Nanobody variants against an actinomycete protein-tyrosine-phosphatase

Target phosphatase: MSAPPYRISFVCLGNICRSPMAAVVMRSLVADAGLPVQVDSAGTGSWHIGGGANPPAVQALGRRGYDGSTHVARQFGPRDFADYDLVIGLDRHNVADLRRLAPDDEQAAKVVLLRDFDPDAPTEDRDVPDPYGGPDLDFDHALDLVTAACQGLLAQLPVHR

Starting nanobody: EVQLVESGGGLVQPGRSLTLSCAASGFTSDLARDGWYRQAPGKQRELVAAIIGGTTYYADSVKGRFTISRDNAKNSIYLQMNSLRPEDTALYYCARLEKNIGGGPTEVWGQGTQVTVSS

Computed backbone of the complex, before any changes:
Amino acid sequence: MSAPPYRISFVCLGNICRSPMAAVVMRSLVADAGLPVQVDSAGTGSWHIGGGANPPAVQALGRRGYDGSTHVARQFGPRDFADYDLVIGLDRHNVADLRRLAPDDEQAAKVVLLRDFDPDAPTEDRDVPDPYGGPDLDFDHALDLVTAACQGLLAQLPVHR
Amino acid sequence: EVQLVESGGGLVQPGRSLTLSCAASGFTSDLARDGWYRQAPGKQRELVAAIIGGTTYYADSVKGRFTISRDNAKNSIYLQMNSLRPEDTALYYCARLEKNIGGGPTEVWGQGTQVTVSS
């Protein structure tokens, strides 16, 4: 019986734009690398629970060959932390909200900022901007930032047999 | 196998600074969670600060006064402790939590280094 998989959740506010895009990209990267990493996403808010990814986000993913059409939005809760090895916020507000939500310091310490894994990200600006309500260009930009950071994250995964 | 050795503890006056060091041997990984914990006599061990990749976390009681850092080239973890208070008196441990892809979690602890803040 193999050991349990490494578990990652990407978390933004609504779980309809940034975090579904990140989860789809990362899931593809780990599958292509043959790594037993489980990837999902969630939101800090409750507005969109049960809904799909925002259509412009699905379209941006589709332009790059990804399928975002099966996403179902959910809210990240205090009990969820125990299920993950890494909880990844898309911006500094997501990180702060997740740390406040965590039931103790041990769980809060699992929270990291996505673009801290992008070697080219500037020190003073490591947020993925929220593209919600914006033009297609904003979604493409967010997806570029997500992709670069996910590639950096993939390179850092602790691969052992 | 990873082993962790702390150093830098001692007796200091309130308001002063100390730097704790933790030398790690063996495997290094940016996604390992390195942390500093402390345990005062009769108290539970508590997390003080943690670092995963480039992201740091601090307990509320030390935020703004303590800084955790990691030097991957030296395989070392540091805790800069400024504005020390008597309530920071404790045995300080470094710890590394690492979960291999496809493996189980591992947790390695150092022996501890005593920090005493007293007049």

The site combines an acidic stretch at target Asp105 and Glu106, a strand carrying Val112, and a largely nonpolar surface around Phe117, Leu157 and Pro158. The binder meets it with its three loops, CDR1 to CDR3, and part of its framework. Numbering is sequential along each chain, not by an antibody scheme. All structures and changes in binding here are computed, not measured. Each round edits the current lead, the best binder so far, and is compared with it.

1. Leu31 to Asp, in CDR1, draws a verdict of greatly reduced predicted binding. The leucine rests against target Phe117, Leu153, Gln156, Leu157 and Pro158, whereas the variant cannot be placed reliably. A carboxylate probably loses water on this greasy surface and gains little in return. Leu31 stays.

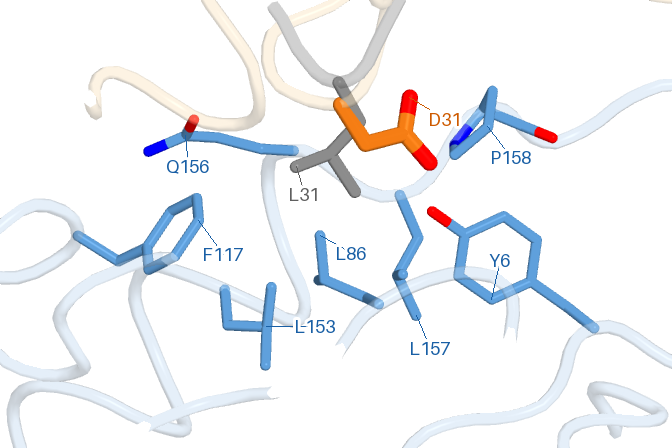
Leu31 to Asp, overlaid on the lead's pose near target Phe117 and Leu157, with the old side chain gray, the new one orange and target residues blue. The close-ups each come from a single predicted structure, whose polar contacts are dashed; the description keeps to bonds found in a majority of the models.

2. Tyr57 to Arg, in CDR2, is a large predicted loss for binding. The tyrosine lies against target Arg99, Asp105, Ala108 and Ala109 and hydrogen-bonds to Asp105. No dependable complex emerges with arginine, which gives up the flat ring and may be repelled by target Arg99. The edit is dropped.

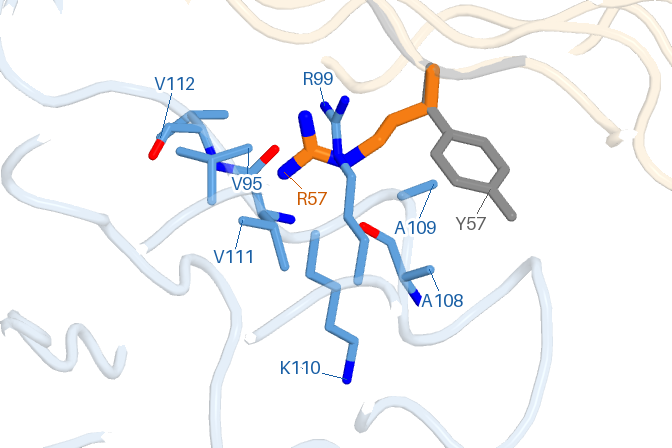
Tyr57 to Arg, overlaid on the lead's pose near target Arg99, Ala108 and Ala109.

3. With Tyr57 to Asp included, the binder is expected to fall far behind the current lead. Its placement is again uncertain. Aspartate is too short to replace the ring and would sit near target Asp105, so this mixed patch seems to suit neither charge. Tyr57 stays.

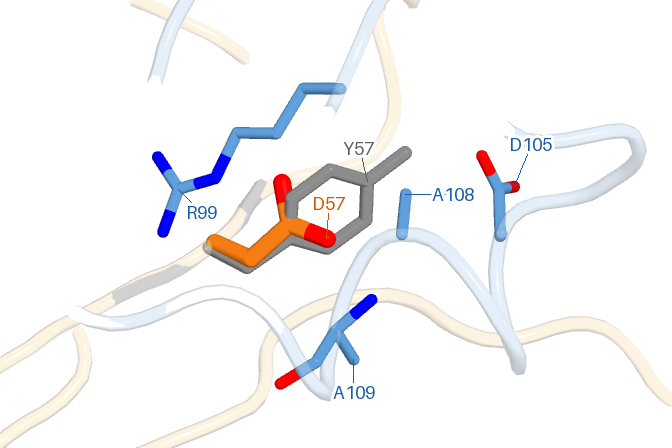
Tyr57 to Asp, overlaid on the lead's pose near target Arg99 and Asp105.

4. Ile52 to Met, Gly54 to Pro, Thr55 to Tyr and Gly103 to Ala give a binder predicted to be much looser. In the lead's CDR2, Ile52 and Thr55 both touch target Val112, and Thr55 hydrogen-bonds to target Asp116 and the Leu113 backbone. Bulkier residues could disrupt this fit, but no trustworthy structure shows which edit matters. None is kept.

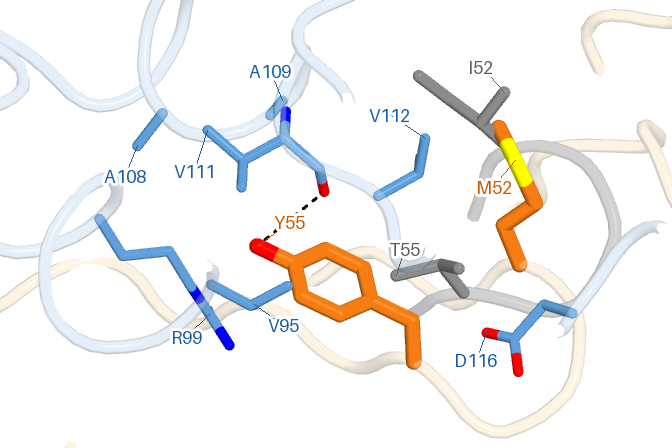
Thr55 to Tyr and Ile52 to Met, with target Val112 and Asp116.

5. The Arg33 to Pro variant is modelled as binding far less tightly. This CDR1 arginine forms a salt bridge with target Glu106, hydrogen-bonds to its backbone and touches target Ala109. Proline offers neither the charge nor the hydrogen-bond donor and may distort the loop, though the variant's position is unresolved. Arg33 stays.

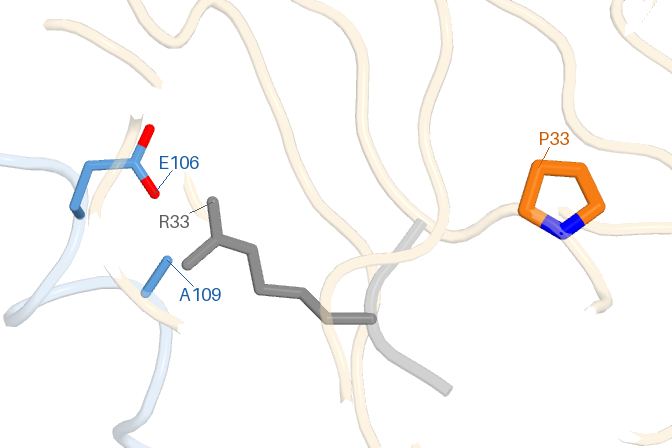
Arg33 to Pro, overlaid on the lead's pose near target Glu106 and Ala109.

6. For Phe27 to Met, Thr55 to Ile, Tyr57 to Lys and Gly102 to Asp, the computed verdict is sharply reduced binding. No clear binding arrangement results. Binder Phe27 and Gly102 have little or no target contact, so suspicion falls on losing the Thr55 hydroxyl and the Tyr57 ring. The set is discarded.

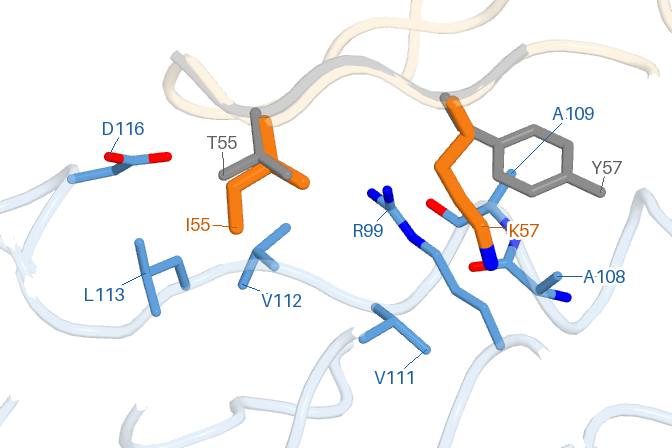
Thr55 to Ile and Tyr57 to Lys, overlaid on the lead's pose near target Arg99, Leu113 and Asp116.

7. Ile101 to Ser, in CDR3, is a heavy loss for modelled binding. The isoleucine nestles among target Tyr6, Pro36, Val37, Leu157, Pro158 and Val159, with a backbone hydrogen bond to Pro158. Small, polar serine presumably leaves that nonpolar space unfilled, and the variant finds no convincing position. Ile101 stays.

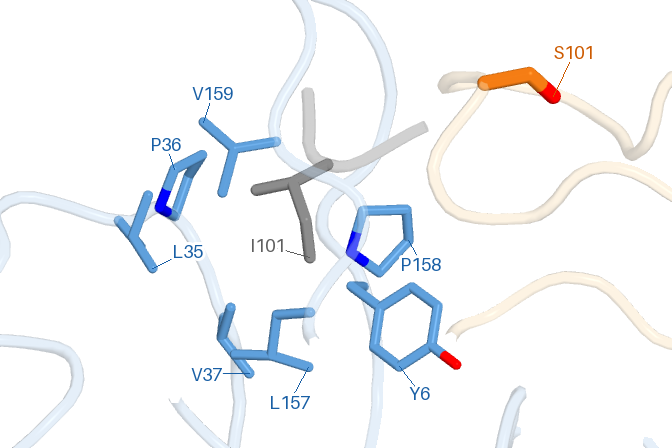
Ile101 to Ser, overlaid on the lead's pose near target Tyr6, Val37 and Pro158.

8. Carrying Ser29 to Leu, Asp30 to Leu, Ala50 to Met and Tyr57 to Leu, the binder is expected to trail the current lead badly. The first three positions only graze the target, making the lost tyrosine a plausible cause, although methionine could also crowd target Ala109. The complex is too uncertain to decide, and the lead stands.

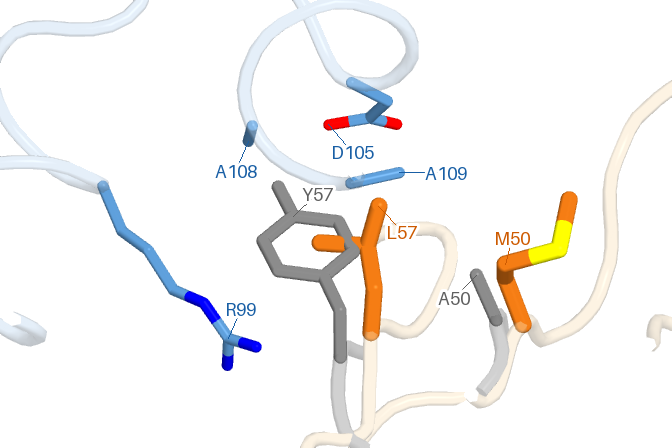
Tyr57 to Leu and Ala50 to Met, with target Asp105 and Ala109.

9. Leu97 to Lys, in CDR3, gives a binder predicted to be much tighter. The leucine has no consistent target contact, but lysine makes a salt bridge with target Glu106, already held by binder Arg33 and Tyr37. Binder Leu31 also gains contact with target Leu86. The added charge pairing is the likeliest explanation, and this variant becomes the current lead.

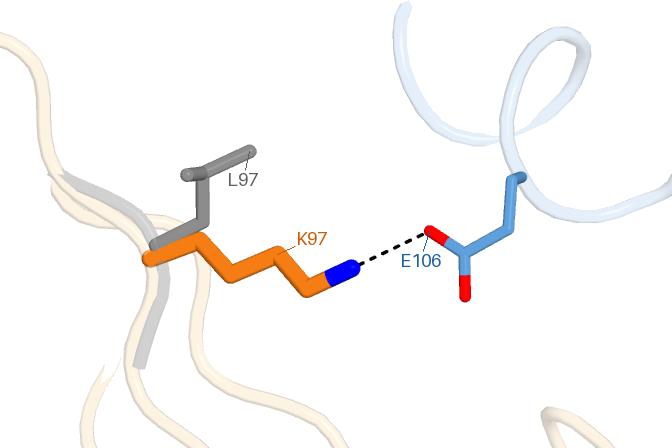
Leu97 to Lys, with target Glu106.

10. The variant with Thr55 to His, Lys97 to His, Asn100 to Val and Ile101 to His is computed to bind far less tightly. It has no reliable placement. Mostly neutral histidine would be a poor partner for target Glu106 at position 97, and a polar substitute for isoleucine at 101, but the effects cannot be separated. All are dropped.

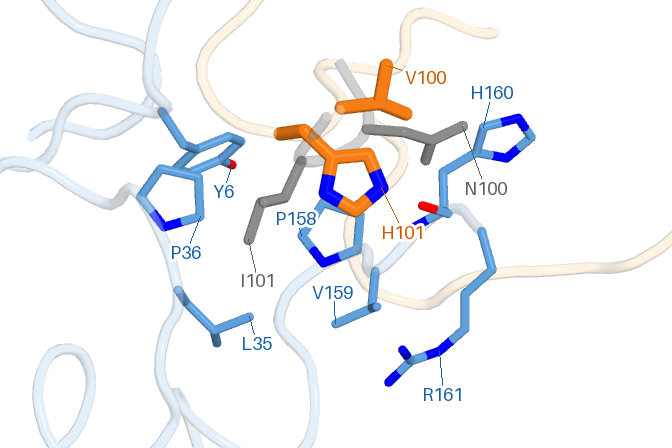
Ile101 to His and Asn100 to Val, overlaid on the lead's pose near target Tyr6, Pro158 and His160.

11. The verdict on Leu31 to Asn, Arg33 to Leu, Tyr57 to Arg and Ile101 to Pro is greatly reduced predicted binding. No credible complex forms in the model. Each position has already proved sensitive alone, and the set probably sacrifices nonpolar packing along with a salt bridge to target Glu106. The lead is unchanged.

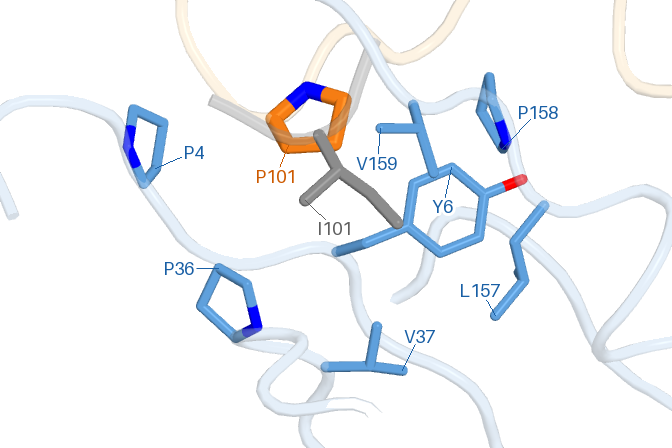
Ile101 to Pro, overlaid on the lead's pose near target Tyr6, Val37 and Pro158.

12. Asn100 to Phe, in CDR3, is a predicted gain for binding. In the lead, asparagine touches only target His160, while the ring reaches Pro158 too. That broader packing apparently outweighs losses nearby: binder Leu31 leaves target Leu86 and Pro158, and binder Ile101 loses a backbone hydrogen bond with His160. Phe100 joins Lys97 in the current lead.

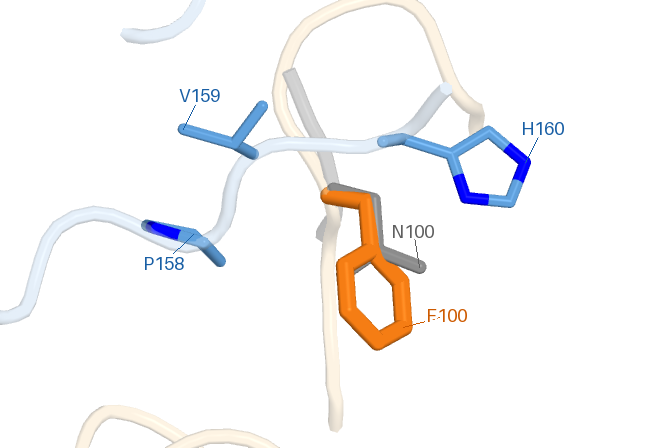
Asn100 to Phe, with target Pro158 and His160.

13. With Asp30 to Ile, Tyr57 to Phe, Phe100 to Asp and Gly103 to Arg, the binder is expected to underperform the current lead. Phe57 keeps the ring's packing but cannot hydrogen-bond to target Asp105, and Asp100 no longer reaches target Pro158. These losses seem to exceed the gains, which include a hydrogen bond from binder Arg103 to target His160. Nothing carries forward.

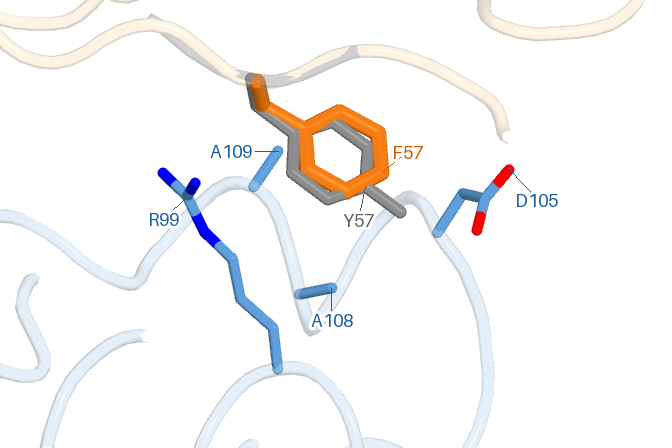
Tyr57 to Phe, with target Arg99 and Asp105.

14. Ser29 to Gln, Arg33 to Tyr, Gly54 to Ala and Lys97 to Arg leave the binder much looser in prediction. Arg97 preserves its position's salt bridge with target Glu106, Gln29 still touches target Pro158, and Ala54 settles against target Asp116. Tyr33, however, loses both the salt bridge and the hydrogen bond to Glu106, making it the main suspect. The lead stands.

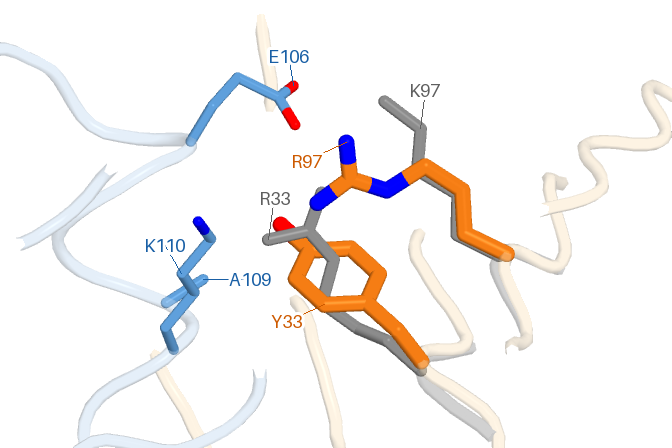
Arg33 to Tyr and Lys97 to Arg, with target Glu106 and Ala109.

15. The Tyr57 to Met variant is modelled as binding less tightly than the current lead. Methionine touches the same target residues but lacks the hydrogen bond to Asp105, and binder Arg33 loses its bond to the target Glu106 backbone. Uncharged bulk thus appears to do only part of tyrosine's job. Tyr57 stays.

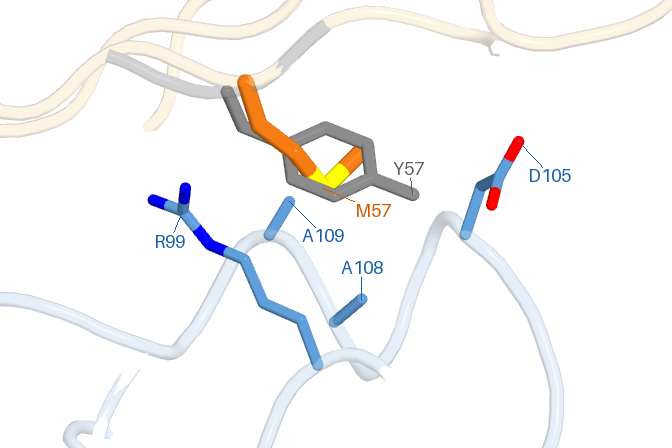
Tyr57 to Met, with target Arg99, Asp105, Ala108 and Ala109.

16. For Ser29 to Asn, Asp30 to Leu, Gly54 to Arg and Gly103 to Glu, the computed verdict is improved binding. Both glycines only brush the target. Arg54 now hydrogen-bonds to the backbone of target Asp116 and Asp118, despite the like charge of target Arg126 nearby, and Glu103 hydrogen-bonds to target His160. Leu30 maintains contact with target Gln156, while Asn29 eases away from target Pro158. The new hydrogen bonds plausibly help, but no edit is tested alone. All are kept.

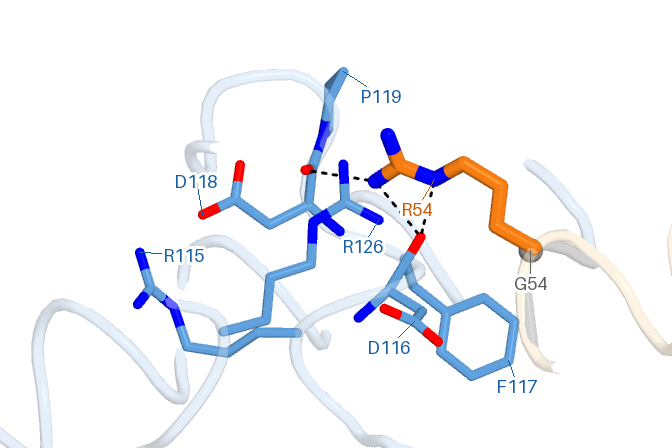
Gly54 to Arg, with target Asp116, Asp118 and Arg126.

The round 16 variant is the best overall, with a confidently modelled interface and far better predicted binding than the start. It carries Ser29 to Asn, Asp30 to Leu, Gly54 to Arg, Leu97 to Lys, Asn100 to Phe and Gly103 to Glu.

Final nanobody: EVQLVESGGGLVQPGRSLTLSCAASGFTNLLARDGWYRQAPGKQRELVAAIIGRTTYYADSVKGRFTISRDNAKNSIYLQMNSLRPEDTALYYCARKEKFIGEGPTEVWGQGTQVTVSS

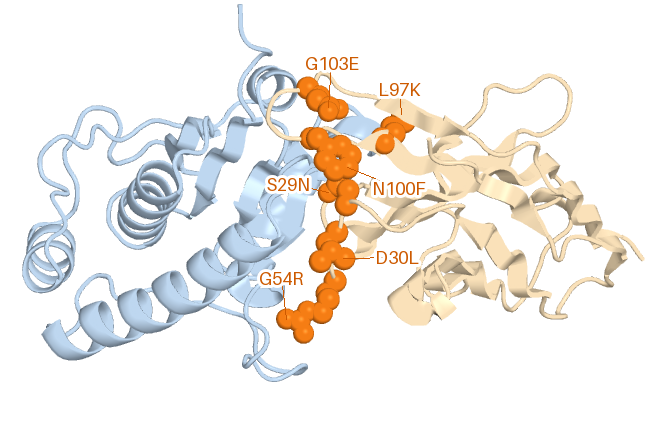
The final complex, with the target pale blue, the binder pale orange and side chains that differ from the start as orange spheres.

The predictions favor a binder with nonpolar side chains at 31 and 101, here leucine and isoleucine, against the surface around target Leu157, helped by an aromatic ring at 100. They favor positive charges at binder 33 and 97 to meet target Glu106. At binder 57 they prefer tyrosine, which supplies both packing and a hydrogen bond to target Asp105. Binder Ile52, Arg54, Thr55 and Glu103 appear to support this core, though they are only changed in groups. The substitutions to avoid, on these predictions, put charged or small polar residues on the nonpolar anchors, place either charge at 57, or remove the arginine at 33.